A binder for this site on a response regulator from a Candidatus Rokubacteria bacterium faces a mixed surface. Leucine, isoleucine and methionine side chains lie beside glycines, which leave backbone exposed, and among polar and charged groups that need partners if they are shielded from water.

The target sequence is: MLTLPGDAAQISLQATLVDQRDTVPRLQRRILVVDDEPDVVTILTRYFSDAGFLVDAASHGGDALIAVSQYRPDVVLLDVLMEGLSGVQVLERIRALDPAIRVIMISGSGDSTLRPRAMAMGAFAYVPKPLSLSDLHRQVSAALAQPGASPPA

The starting design, a helical minibinder of 90 residues, is: MSSLELIIDIIELYIESAKKLKEKISDNKKLSEEIERLIKRMEEKFKKIEEMYEKGEIKEPNEETKELYDEARQLAKLVFNYFKKKQKSQ

Modelled complex:
């Protein structure tokens, strides 16, 4: 078994979109969860899959960018503090790749400068850790209600 | 953007991230110098891959690009974790 749905570790440097993704109707909304904490990825993947979303994950910034390019999610849930590449760096590149993709930042950082910076770079929302799943779900729903436009500052 | 072009861009991002964070290492000159040597070796490998790509000699990721991607990511991760540990020492 070479790959499993929702396992971003299977989206390697040689990854292409799986054929199932290419044949699935675009009626089901797609979420990419990007977080280097496995427990967070597991919780969010289960929650949003149960809510009817197609969910994939990445555990670091480089694989997240590959996954965005291949998977083309509608919403990215993006951890601000990741090893190697910061979430703000990843946000900037996602916006450059496709500004229609909505990015919701997730932060456990107390650094008050990160929220304004992320919002100025086009993040749709900035949600603190520890996560309120109901609050995050509300933000995902709001992000999907706005077609293609950058979120307001 | 091709798969190879994206991976080349990501390698550059990791190297630059490591360089920026390395410049903030003020309390361990030996570590800073060791990281600088690793960065320089990676930049040499990166330039070679970039040249091969520009010449059309590679069109898909090969073992050299995959190895450099992993090396650059691990170095950026190592430097980031150094600072994460210092922040938690409060």
């Amino acid at each position: 078994m070479l790959t499993l749905p929702g396992d971003a570790a299977q989206i390697s440097l040689q990854a292409t979109l799986v054929d199932q993704r290419d044949t699935v109707p675009r009626l089901q909304r797609r979420i990419l969860v990007v977080d280097d904490e496995p427990d967070v990825v597991t919780i969010l993947t289960r929650y949003f899959s149960d809510a009817g979303f197609l969910v994939d994950a990445a555990s670091h910034g480089g694989d997240a960018l590959i996954a965005v390019s291949q998977y083309r999610p509608d919403v990215v849930l993006l951890d601000v503090l990741m090893e190697g590449l910061s979430g703000v760096q990843v946000l900037e590149r996602i916006r450059a790749l496709d500004p229609a993709i909505r990015v919701i930042m997730i932060s456990g950082s107390g650094d008050s400068t990160l929220r304004p910076r992320a919002m100025a770079m086009g993040a749709f929302a900035y949600v603190p850790k520890p996560l309120s799943l109901s609050d995050l779900h509300r933000q995902v729903s709001a992000a999907l209600a706005q077609p293609g436009a950058s979120p307001p500052a | 953007m091709s798969s190879l072009e994206l991976i080349i861009d990501i390698i550059e991002l990791y190297i630059e991230s490591a360089k920026k964070l390395k410049e903030k290492i003020s309390d361990n000159k030996k570590l800073s110098e060791e990281i600088e040597r690793l960065i320089k070796r990676m930049e040499e490998k990166f330039k070679k891959i970039e040249e091969m790509y520009e010449k059309g000699e590679i069109k898909e990721p090969n073992e050299e690009t995959k190895e450099l991607y992993d090396e650059a990511r691990q170095l950026a991760k190592l430097v980031f974790n150094y600072f994460k540990k210092k922040q938690k020492s409060q």

All structures and binding outcomes here are computed, so they are plausible estimates rather than measurements. Each step makes two replacements in the baseline, the best binder so far.

Step 1 makes Leu6Arg and Tyr14Arg in helix 1, and predicted binding is greatly worsened. In the baseline, Leu6 rests on target Ile66, while Tyr14 lies against target Gly62, Gly84 and Leu85 and hydrogen-bonds to His60 and the Gly62 backbone. The variant cannot be placed reliably on the target. Flexible, charged arginines probably substitute poorly for these hydrophobic and aromatic side chains, and neither is kept.

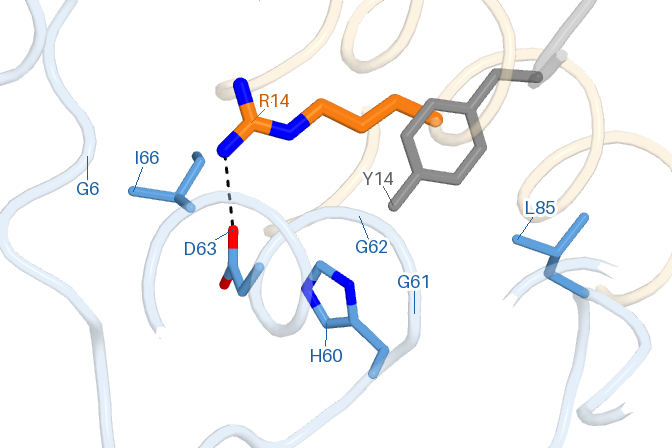
Tyr14Arg is shown near target His60, Gly62 and Leu85, with the old side chain gray, the new one orange and target residues blue. In every panel, a dashed line is a polar contact in that particular model; the discussion ignores those that don't recur across predictions.

Step 2, Ile10Leu with Ala76Val, is a large predicted loss for binding. Ile10 in helix 1 fits against target Gly62, Leu65 and Ile66, and Ala76 in helix 3 meets target Gly84. No dependable bound arrangement emerges afterward. Close approaches to glycine may leave little room for altered branching or added bulk, though either replacement could be responsible. The baseline stands.

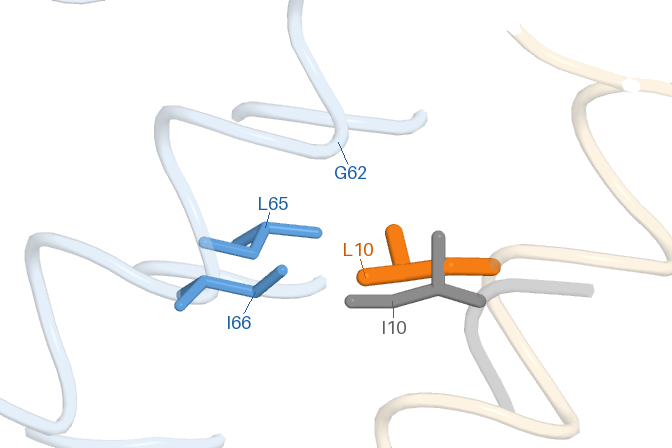
Ile10Leu is shown beside target Gly62, Leu65 and Ile66.

Consider Leu6Lys and Pro61Tyr in step 3: modelled affinity is sharply lowered. Lysine puts a charge where leucine covers target Ile66. The binder's Pro61 has no lasting target contact, but it may help shape its loop. With the variant's placement uncertain, both explanations are tentative, and the pair is dropped.

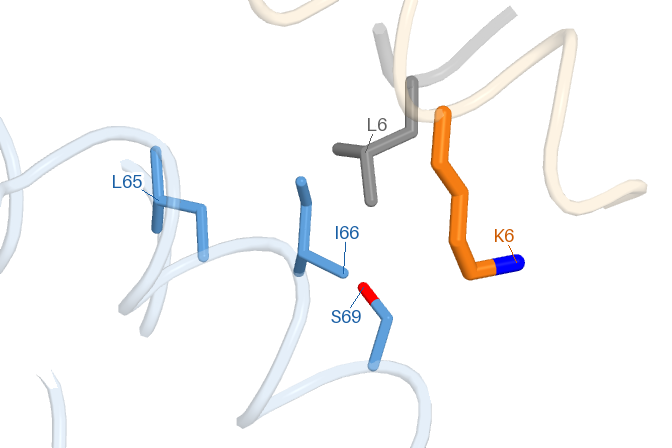
Leu6Lys is shown near target Leu65, Ile66 and Ser69.

After Ser3Leu and Met42Gln in step 4, predicted binding moves upward. Position 3 in helix 1 goes from having no steady partner to grazing target Ile66, while position 42 in helix 2 stays out of the interface. Leucine may extend the hydrophobic face, but so light a contact hardly explains the gain. Both replacements enter the baseline.

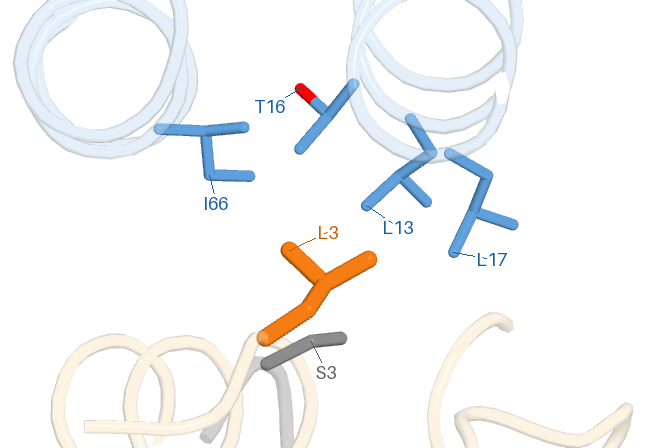
Ser3Leu is shown with the target's Leu13, Thr16, Leu17 and Ile66.

For Leu3Pro and Asp9Lys in step 5, the computed verdict is worsened binding. Proline gives up the light touch on target Ile66 and may disturb the start of helix 1. Further along that helix, Asp9 forms a salt bridge with target Arg93, whereas lysine sets a positive charge beside it, presumably turning attraction into repulsion. Neither is retained.

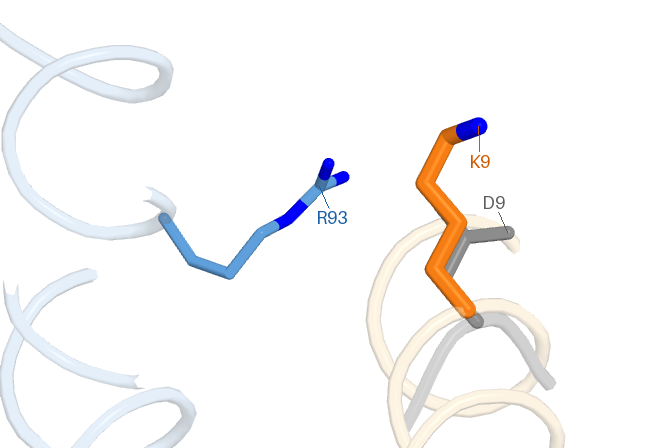
Asp9Lys is shown beside target Arg93.

Step 6, Ser17Thr with Phe80Trp, is a predicted gain for binding. In helix 1, serine's hydrogen bond to the target Gly84 backbone gives way to threonine's bond with Gln89 and contact with Leu85. In helix 3, tryptophan keeps phenylalanine's contacts with target Met82 and Glu83 and also reaches Gly84. The extra methyl group and larger ring plausibly cover the target loop more fully, although their contributions cannot be separated. Both are carried forward, even though binder Asp9 loses its salt bridge and Tyr14 its contact with target Gly84.

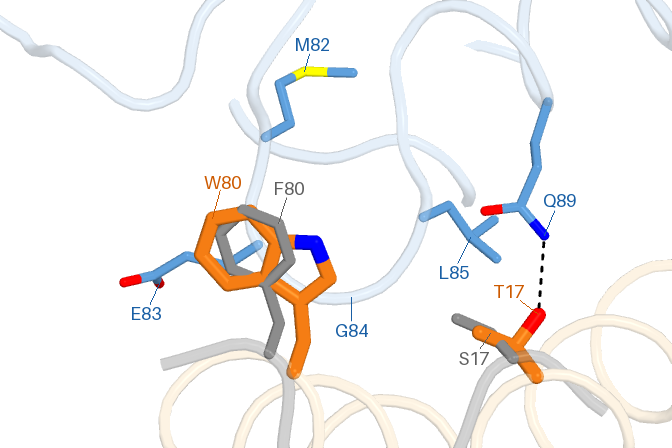
Phe80Trp and Ser17Thr are shown with target Met82, Glu83, Gly84, Leu85 and Gln89.

Consider Ala76Ser and Lys77His, both in helix 3, in step 7: expected affinity is about unchanged. Serine turns a marginal contact with target Gly84 into closer packing and a backbone hydrogen bond. Histidine trades lysine's salt bridge with target Glu83 for hydrogen bonds to its side chain and backbone, and also meets His60 and Gly84. The new bonds may only repay the lost charge pairing and the cost of shedding water. The baseline is unchanged.

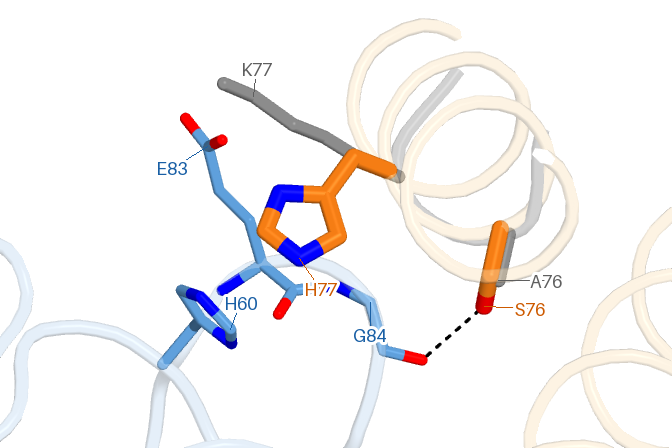
Lys77His and Ala76Ser are shown with target His60, Glu83 and Gly84.

With Leu6Met and Arg73Glu in step 8, modelled binding moves downward. Leu6 at this point touches target Ile66 and Leu97, and methionine adds Leu65 and Ser69. Position 73 in helix 3 lies against target His60 either way, so the contacts alone do not explain the decline. Glutamate may be unwelcome at a site bearing Asp63 and Glu83, or methionine's flexibility may carry a cost. Both are set aside.

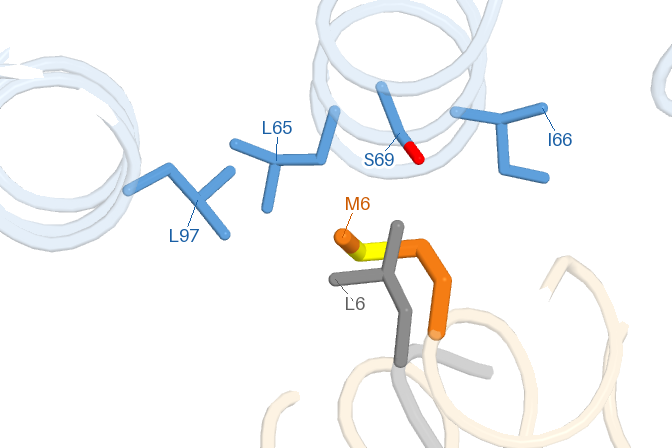
Leu6Met is shown among target Leu65, Ile66, Ser69 and Leu97.

Step 9 makes Tyr14Ile and Trp80Ala, and predicted binding is much worsened. Isoleucine retains only target Leu85, losing tyrosine's hydrogen bonds to His60 and Gly62, while alanine reaches only target Glu83. Binder Lys77 also loses its salt bridge. New bridges, from binder Arg73 to target Asp63 and binder Lys84 to target Asp36, apparently cannot make up for the missing rings. The baseline keeps both aromatics.

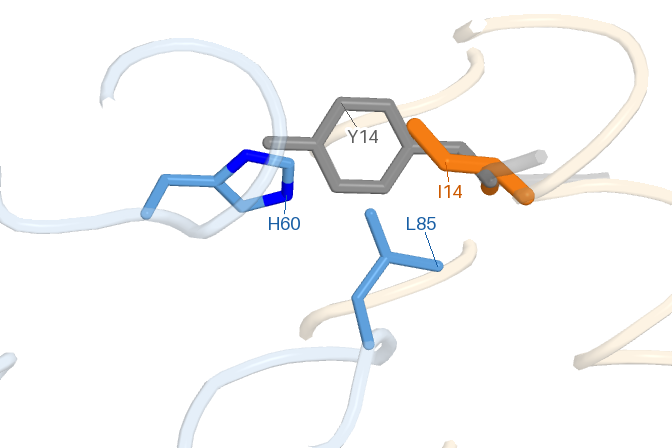
Tyr14Ile is shown near target His60 and Leu85, with the old binder laid onto the new pose.

Step 10, Ile10His with Asn81His, is a heavy loss for computed binding. In the baseline, Ile10 occupies the patch formed by target Gly62, Leu65 and Ile66, and Asn81 in helix 3 hydrogen-bonds to target Glu83. The variant yields no trustworthy complex. A polar ring probably suits that hydrophobic patch badly, though the replacement at position 81 may contribute. Neither is adopted.

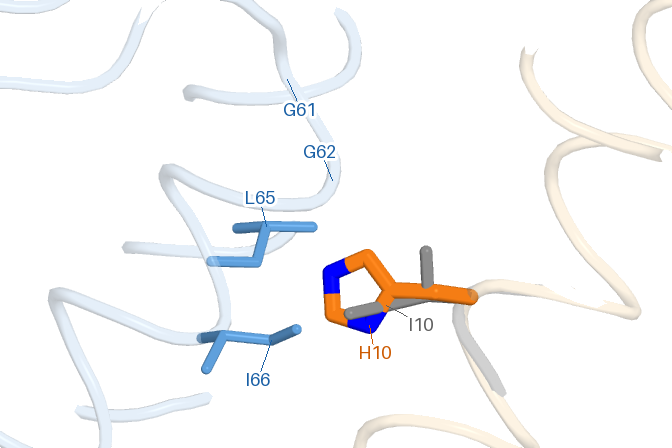
Ile10His is shown near target Gly61, Gly62, Leu65 and Ile66, with the variant laid onto the earlier design's pose.

Consider Asp9Leu and Leu13Ile, both in helix 1, in step 11: predicted affinity is greatly lowered. Asp9 now only brushes target Arg93, and leucine there finds no steady partner. Ile13 keeps leucine's contacts with target Leu85 and Arg93, but binder Thr17 loses Leu85. Branching nearer the backbone may upset the local fit, although the contact changes look small for such a loss. The pair is discarded.

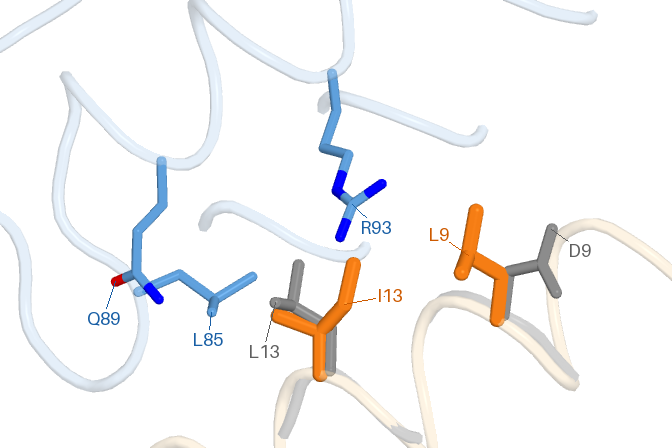
Leu13Ile and Asp9Leu are shown with target Leu85, Gln89 and Arg93.

After Ile10Val and Leu13Ile in step 12, computed binding moves steeply downward. The shorter valine keeps target Gly62 but no longer reaches Leu65 or Ile66, and binder Leu6 loses target Leu97. Ile13 again preserves its partners. Its presence in two large losses makes it suspect, but it is never tested alone. The baseline holds.

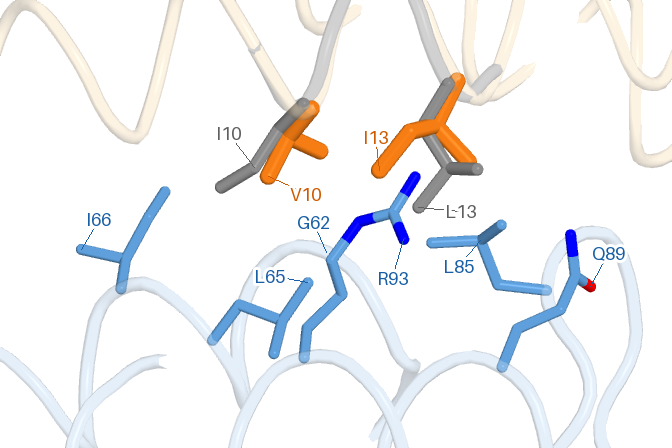
Leu13Ile and Ile10Val are shown with target Gly62, Leu65, Ile66, Leu85 and Arg93.

For Glu60Arg and Lys77Val in step 13, the modelled verdict is improved binding. Binder position 60, in a loop, has no regular target contact before or after. Valine still leans on target Glu83 but gives up lysine's salt bridge. These contacts offer no clear reason for the gain, though they suggest the bridge is dispensable. Both replacements join the baseline.

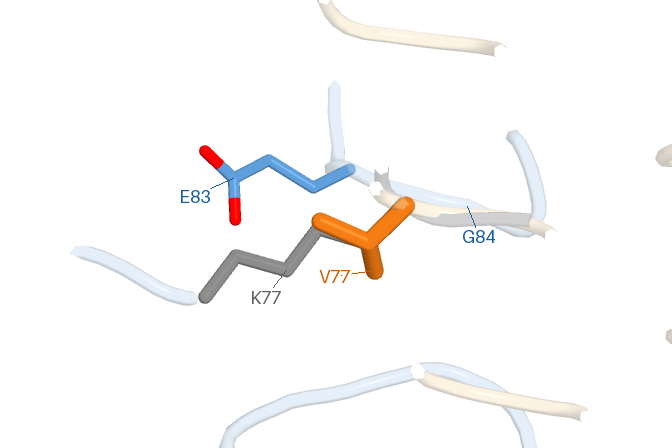
Lys77Val is shown near target Glu83 and Gly84, with the old binder laid onto the new pose.

Step 14, Met1Pro with Leu6Val, is predicted to be roughly binding-neutral. Proline at the binder's tip meets target Leu97, where methionine has no stable contact, and valine keeps target Ile66 while adding Ser69. Binder Leu3 and Ile7 also settle against target Gln70 and Ile66, respectively. This end of helix 1 seems to accommodate different nonpolar arrangements without benefit, and neither replacement is kept.

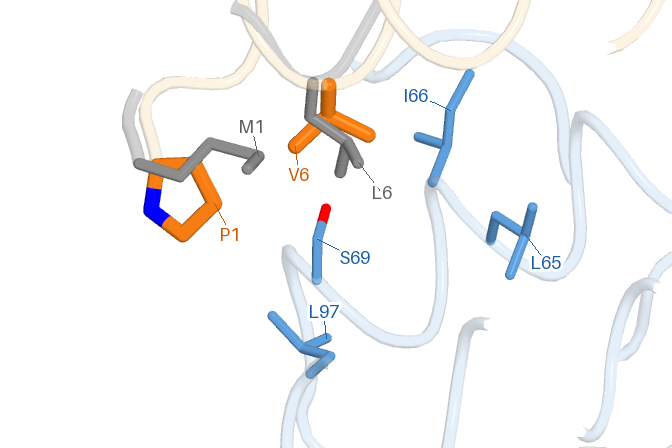
Leu6Val and Met1Pro are shown with target Leu65, Ile66, Ser69 and Leu97.

Consider Ile7Tyr and Ile10Thr in step 15: expected affinity is lowered. In helix 1, tyrosine makes fuller contact with target Ile66 than Ile7 does, and Leu6 gains target Leu65. Threonine, however, loses target Ile66 and only skims Gly62 and Leu85. A smaller, more polar side chain at position 10 probably costs more than its neighbours recover, and the baseline stays.

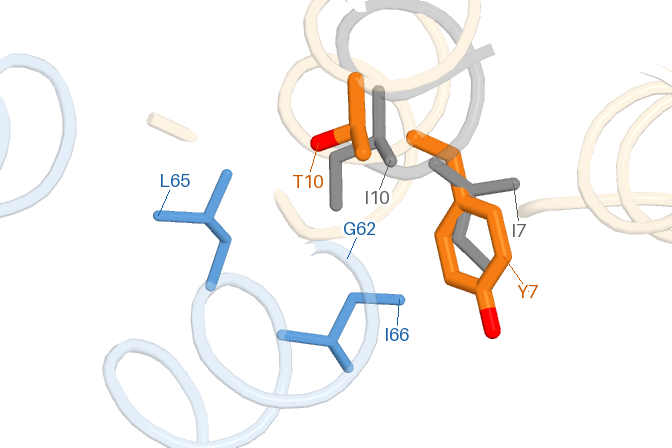
Ile10Thr and Ile7Tyr are shown with target Gly62, Leu65 and Ile66.

The best design overall is the baseline from step 13, carrying Ser3Leu, Ser17Thr, Met42Gln, Glu60Arg, Lys77Val and Phe80Trp. Its predicted binding is far better than the starting design's, and its interface is modelled with confidence.

Its sequence is: MSLLELIIDIIELYIETAKKLKEKISDNKKLSEEIERLIKRQEEKFKKIEEMYEKGEIKRPNEETKELYDEARQLAVLVWNYFKKKQKSQ

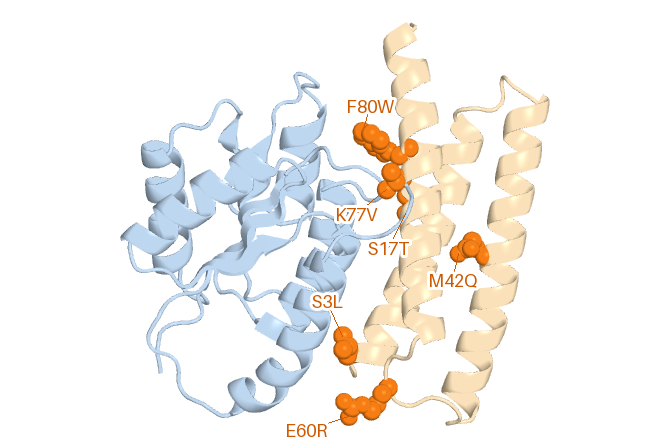
The whole final complex is shown with the target pale blue, the binder pale orange and side chains that differ from the start as orange spheres.

Because replacements come in pairs, preferences at single positions remain inferences. On binder helix 1, the predictions favor a nonpolar side chain at position 6 against target Ile66, isoleucine at 10 against Gly62, Leu65 and Ile66, and leucine at 13 against Leu85 and Arg93. Tyr14 and Thr17 combine packing with hydrogen bonds, the former to target His60 and Gly62, the latter to Gln89.

On helix 3, they favor a large aromatic at position 80, with tryptophan spanning target Met82, Glu83 and Gly84, and retaining Arg73 beside target His60. Position 77 appears to need no charge. Binder Tyr69 contacts target His60 and Ile66 and hydrogen-bonds to Gly62 and Asp63, but no step tests it.

The predictions argue against positive charges at binder positions 6, 9 and 14, an acid at 73, reshaping the side chains at 10 and 13, and removing the rings at 14 and 80 together. They favor closely fitted hydrophobic side chains supported by hydrogen bonds, while extra contacts or salt bridges alone are no assurance of better modelled binding.